User: My target is a transglycosylase SLT domain-containing protein from Streptomyces, and my binder is an antibody Fv.

Target: MELSEVTYEDPDDESGESAMRTYARRACELTGMDPEYGVPALVTIALRESASNHPQWRVNTNDSNTHGPVMADGHPQNCSRGATQCIPPTFAAYHQEGTATTPYDVVACMCATINYVRARYDVNQSGSNFAERVQQADPDRPPKGY

Starting design: VH: QVQLQESGPGLVKPSETLSLTCTVSGFPVSKALWHWVRQAPGKGLEWLGVIYDPRSSSYNTPFTSRLTISVDTSKNQFSLKLSSVTAADTAVYYCAREHLEAFDHWGQGTLVTVSS VL: EIVLTQSPDFQSVTPKEKVTITCRASQSVNAPLHWYQQKPDQSPKLLIKHASVLESGIPSRFSGSGSGTDFTLTINSLEAEDAATYYCQQANPLPLTFGQGTKLEIK

How does the design sit on the target?

Model: With each chain numbered sequentially, much of the interface gathers around target Arg120. It forms a salt bridge with heavy Glu98, hydrogen bonds with heavy Tyr52 and light Ala91, and lies against light Leu94. Heavy CDR-H2 also meets target Arg133, Arg141 and Lys144, while the light chain covers target Pro89, Ala93 and Tyr94. All structures and effects on binding here are computed estimates, plausible but unmeasured.

User: How is binding affected by heavy S56I?

Model: Very negatively, the prediction says. Heavy Ser56 rests against target Arg133, and with isoleucine the antibody has no reliable placement. A branched, greasy side chain may be too bulky here.

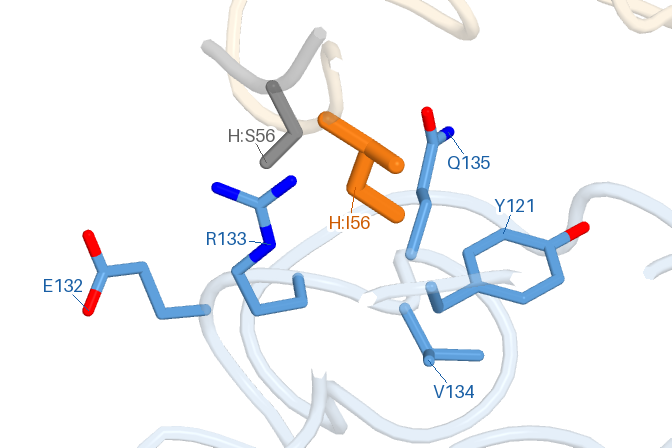
Heavy S56I overlaid on the earlier pose near target Glu132 and Arg133, with the old side chain gray, the new one orange and target residues blue. The close-ups each come from a single predicted structure, whose polar contacts are dashed; only those that persist from model to model count as bonds in the text.

User: Does heavy Y52S + R55Y + L100T make a weaker binder?

Model: Yes, it is predicted to be much weaker. In the starting design, heavy Tyr52 touches target Arg120, Tyr121 and Lys144, heavy Arg55 lies beside target Arg141, and heavy Leu100 covers target Asn78 and Ile87. The variant's position is uncertain, and the blame cannot be divided among the substitutions.

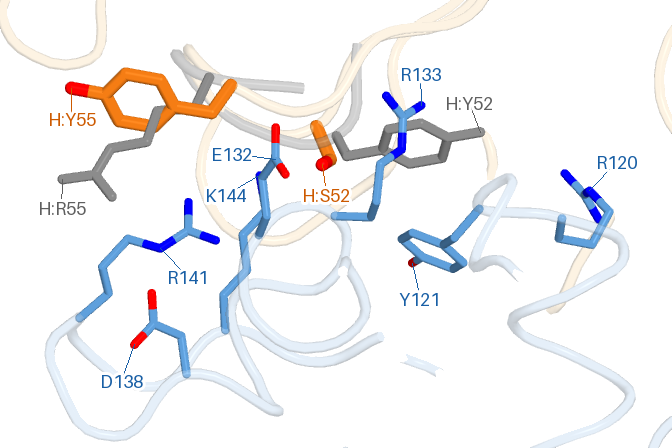
Heavy Y52S + R55Y overlaid on the earlier pose, with target Arg120, Tyr121 and Arg141.

User: How does heavy Y52K fare against the starting design?

Model: Far worse in the model, with no dependable pose. Lysine removes the ring that lies against target Arg120 and Tyr121, and its positive charge probably suits that basic neighborhood poorly.

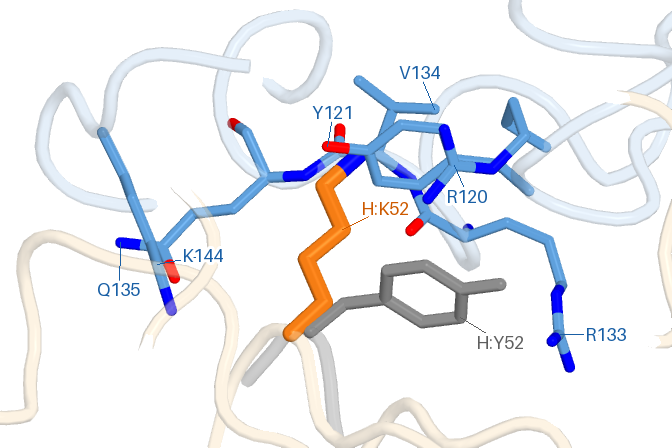
Heavy Y52K overlaid on the earlier pose, with target Arg120, Tyr121 and Lys144.

User: Is heavy H35D + R55W + S58Y tolerated without loss of affinity?

Model: No, predicted affinity drops sharply. Heavy His35 only grazes target Arg120, heavy Arg55 neighbors target Arg141, and heavy Ser58 hydrogen bonds to target Asp122 and Arg133. The new aromatics may crowd CDR-H2, but there is no trustworthy pose to confirm it.

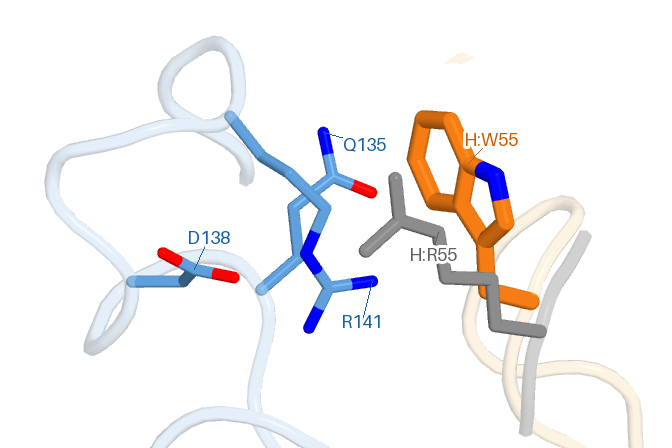
Heavy R55W with target Gln135, Asp138 and Arg141.

User: What does heavy L33N do to binding?

Model: It improves predicted binding. In CDR-H1, leucine merely brushes target Tyr121 and Lys144, whereas asparagine hydrogen bonds to that tyrosine. Heavy Glu101 also gains a salt bridge with target Arg120. An amide seems to match this polar spot better. This variant becomes the reference, the design that further substitutions build on and are compared with.

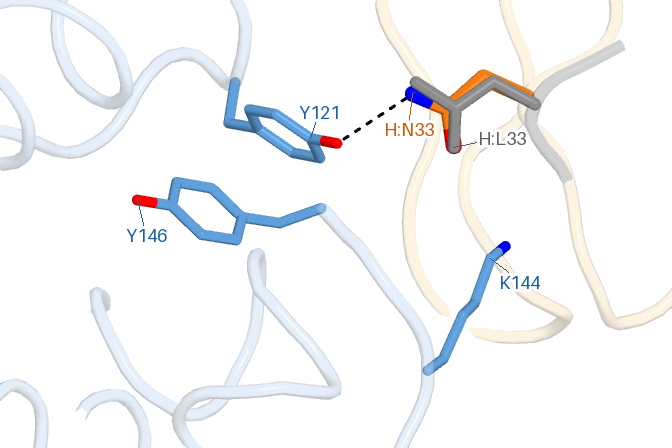
Heavy L33N with target Tyr121 and Lys144.

User: Might light L94F weaken the binder?

Model: Yes, greatly, by prediction. Light Leu94, in CDR-L3, leans on target Arg120 and shares a backbone hydrogen bond with target Ala119. Phenylalanine leaves the pose unresolved, perhaps because its ring prevents that close approach.

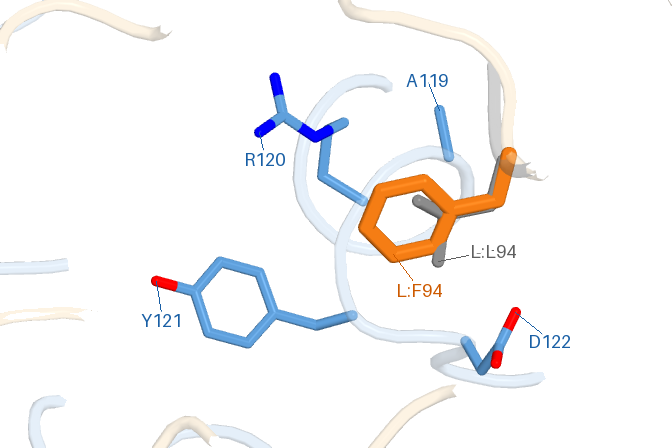
Light L94F overlaid on the earlier pose, with target Ala119 and Arg120.

User: How does heavy D53E compare with the reference?

Model: It is expected to fare far worse. Heavy Asp53 forms a salt bridge with target Arg141. Glutamate keeps the charge yet yields no convincing pose, suggesting that side-chain length matters here.

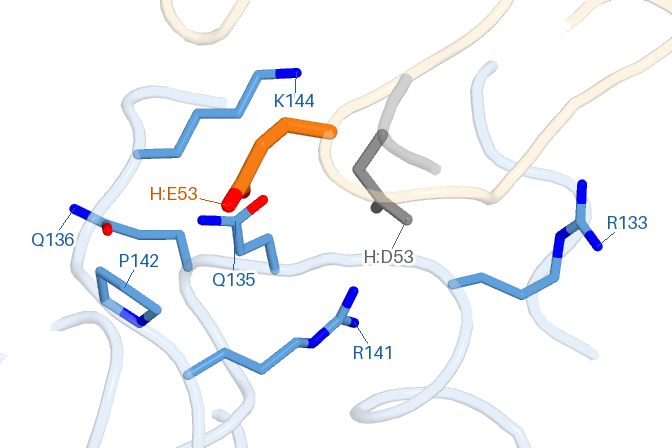
Heavy D53E overlaid on the earlier pose, with target Arg141 and Lys144.

User: Is light P93K tolerated?

Model: Yes, and computed affinity even improves. Both residues touch target Ala119, so the local contact does not explain it. Elsewhere, heavy Asn33 gains a hydrogen bond to target Lys144, and light Asn92 bonds to target Tyr94 through its backbone instead of its side chain. Target Arg120 loses its packing with heavy Tyr52 and its salt bridge with heavy Glu101. Removing proline may let CDR-L3 settle differently. The substitution joins the reference.

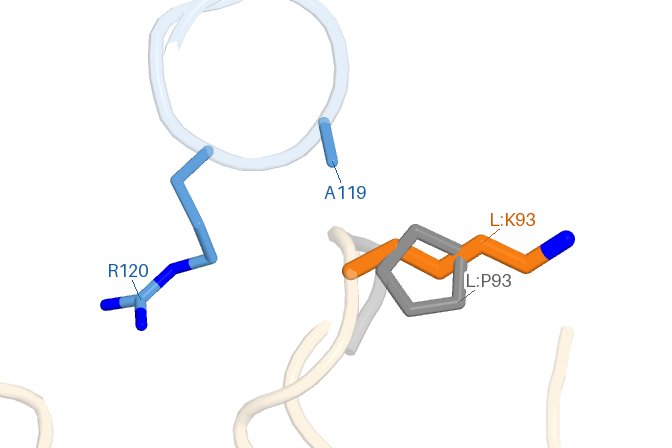
Light P93K with target Ala119 and Arg120.

User: How does light L96F affect binding?

Model: Very negatively, as modelled. Either residue contacts target Arg120. Heavy Ser56 gains a hydrogen bond to the backbone of target Arg133, but heavy Asn33 loses its bond to target Lys144, and heavy Glu101 stops packing against target Tyr116. The larger ring may nudge the interface out of register.

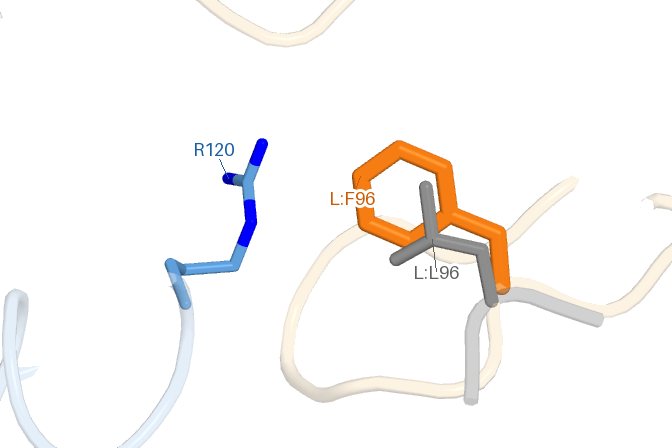
Light L96F with target Arg120.

User: Would light H50V give a weaker binder?

Model: Yes, a far weaker one is predicted. Valine keeps this CDR-L2 position's contact with target Pro89, while heavy Asn33 loses its bond to target Lys144. Histidine's flat, polar ring may matter, though the contacts hardly explain so large a drop.

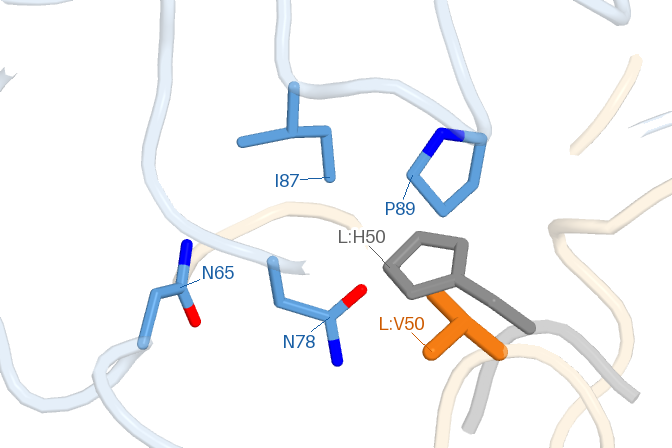
Light H50V with target Asn78, Ile87 and Pro89.

User: Briefly, how does heavy S56D fare?

Model: Far worse in the prediction, with no settled pose. In the reference, heavy Ser56 hydrogen bonds to the backbone of target Glu132. Aspartate, like isoleucine, is larger and lacks the hydroxyl, which could explain both results.

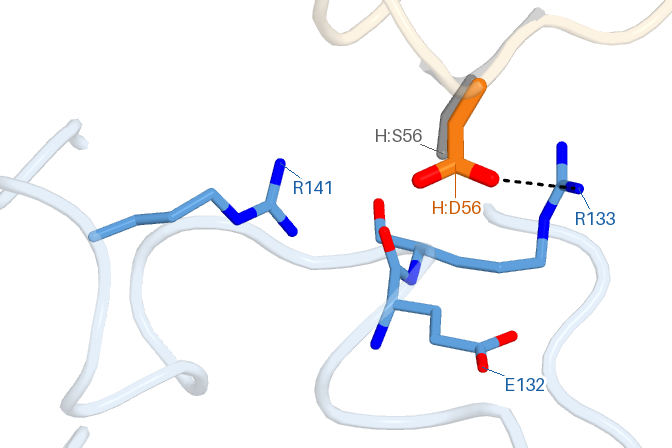
Heavy S56D with target Glu132 and Arg133.

User: Does affinity survive heavy D53S?

Model: No, much of the predicted affinity is lost, and the placement becomes unreliable. Serine cannot form the salt bridge with target Arg141. Together with the glutamate trial, this suggests that both charge and reach count.

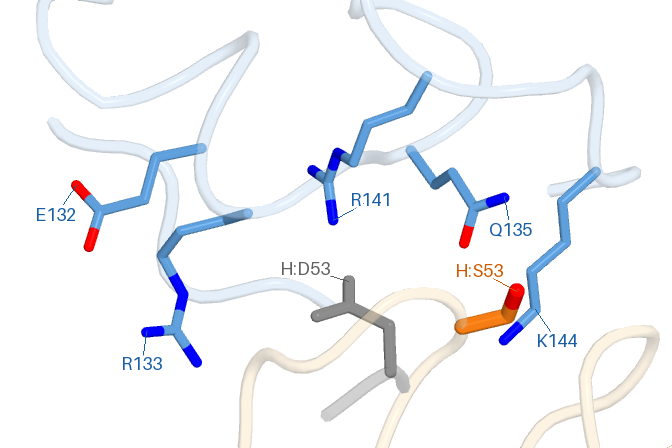
Heavy D53S overlaid on the earlier pose, with target Arg133 and Arg141.

User: How is binding affected by heavy Y52E + light N92Q + light L96W?

Model: The computed effect is strongly negative. The original residues contact target Arg120, Tyr121, Lys144 and Tyr94, and the variant has no clear pose. Heavy 52 and light 96 each respond badly to other single substitutions, so either could be responsible, but this trial isolates neither.

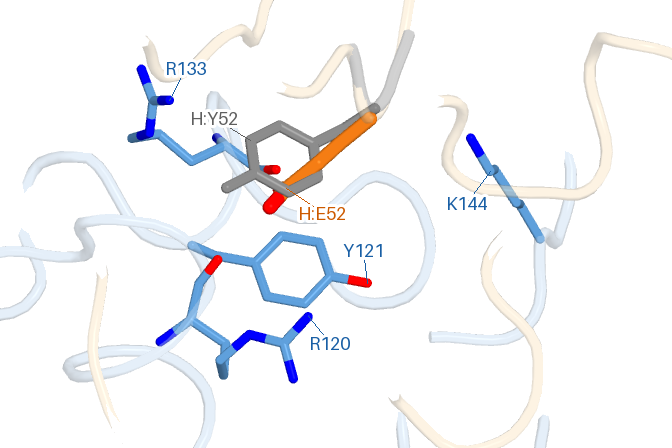
Heavy Y52E overlaid on the earlier pose, with target Arg120, Tyr121 and Lys144.

User: Does light P32I weaken binding?

Model: No, it is predicted to strengthen it. In the reference, this CDR-L1 proline touches target Ala93, while isoleucine spans target Pro89 as well. Light Ala31 gives up its contact with that target proline, light Asn30 gains a hydrogen bond to the backbone of target Met1, and light His50 reaches target Ile87. Isoleucine probably covers this nonpolar helical patch more fully, and it is carried forward.

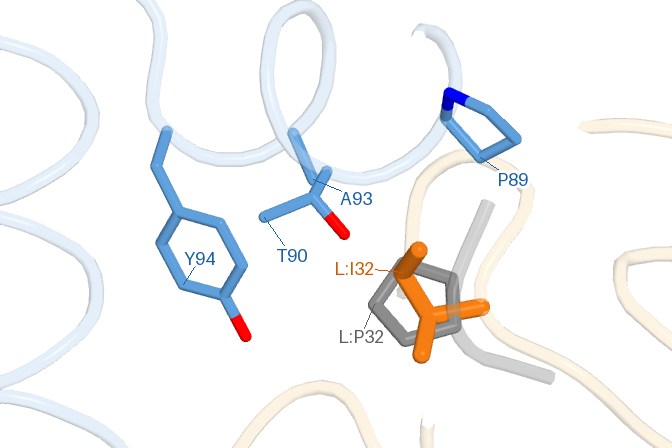
Light P32I with target Pro89 and Ala93.

User: How does heavy R97K + light N30F + light A91G fare against the reference?

Model: About equally, in the model. Heavy 97 has no consistent target contact either way. Light Phe30 loses the bond to target Met1 but still touches target Ala93. Light Gly91 keeps the hydrogen bond to target Arg120, which needs only its backbone. The reference stays as it is.

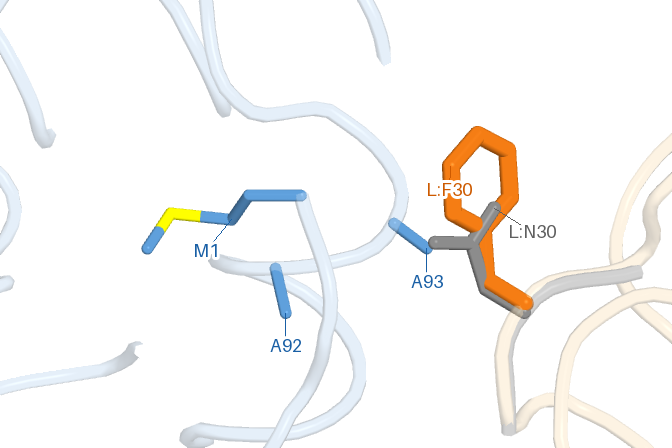
Light N30F with target Met1 and Ala93.

User: Is light S56T tolerated without loss of affinity?

Model: Yes, with predicted affinity essentially unchanged. Both side chains just skim target His67, so the added methyl group apparently has little to do. It is not carried forward.

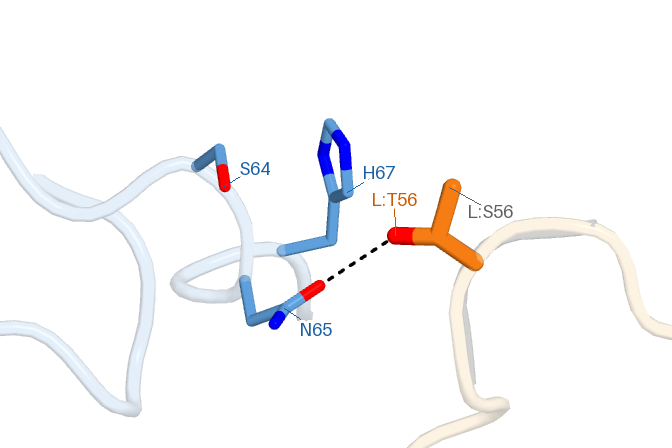
Light S56T with target Asn65 and His67.

User: How does heavy R55E + light N30G + light N92I affect binding?

Model: Positively, by prediction, and it becomes the reference. Heavy Arg55 sits close to the like-charged target Arg141, whereas glutamate makes no lasting contact, so repulsion may be relieved. Light Gly30 lets go of target Met1 and Ala93. Light Ile92 keeps the backbone bond to target Tyr94 and trades a side-chain hydrogen bond for packing. Light Lys93 picks up contact with target Ala119, while heavy Glu101 loses its bond to target Thr90. No single substitution can take the credit.

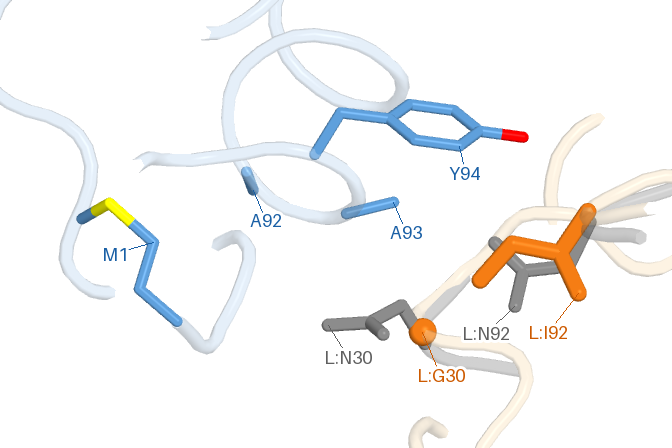
Light N92I + N30G with target Met1, Ala93 and Tyr94.

User: Which design is best overall?

Model: The one carrying heavy L33N + R55E and light N30G + P32I + N92I + P93K. It is predicted to bind far better than the starting design, with a confidently modelled interface.

Its sequence: VH: QVQLQESGPGLVKPSETLSLTCTVSGFPVSKANWHWVRQAPGKGLEWLGVIYDPESSSYNTPFTSRLTISVDTSKNQFSLKLSSVTAADTAVYYCAREHLEAFDHWGQGTLVTVSS VL: EIVLTQSPDFQSVTPKEKVTITCRASQSVGAILHWYQQKPDQSPKLLIKHASVLESGIPSRFSGSGSGTDFTLTINSLEAEDAATYYCQQAIKLPLTFGQGTKLEIK

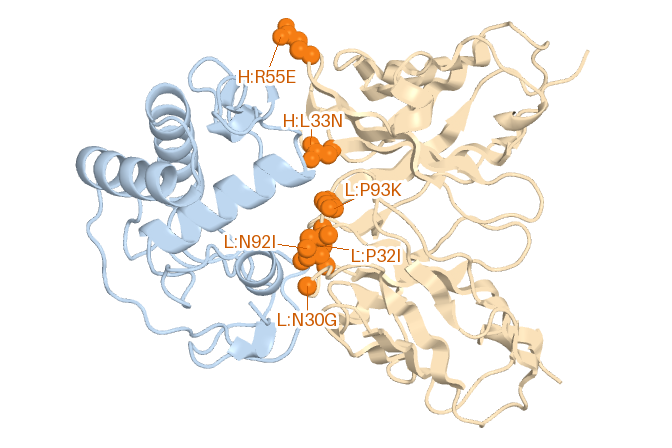
The final complex, with the target pale blue, the binder pale orange and side chains that differ from the start as orange spheres.

User: What does this target want from a binder?

Model: The predictions favor surrounding target Arg120 with an acid at heavy 98, tyrosine at heavy 52, leucines at light 94 and 96, and the backbone of light 91. They favor short polar side chains nearby: heavy Asn33 for target Tyr121 and Lys144, heavy Asp53 for target Arg141, and heavy Ser56 and Ser58 around target Arg133. Target Pro89, Ala93 and Tyr94 appear to suit isoleucine at light 32 and, less certainly, light 92, alongside light His50. Lysine is preferred to proline at light 93.

They disfavor aromatic bulk at light 94 or 96, larger residues at heavy 56, losing the ring at heavy 52 or light 50, and changing the length or charge of heavy Asp53. Keeping positive charge away from target Arg141 may also help, though no trial isolates that effect.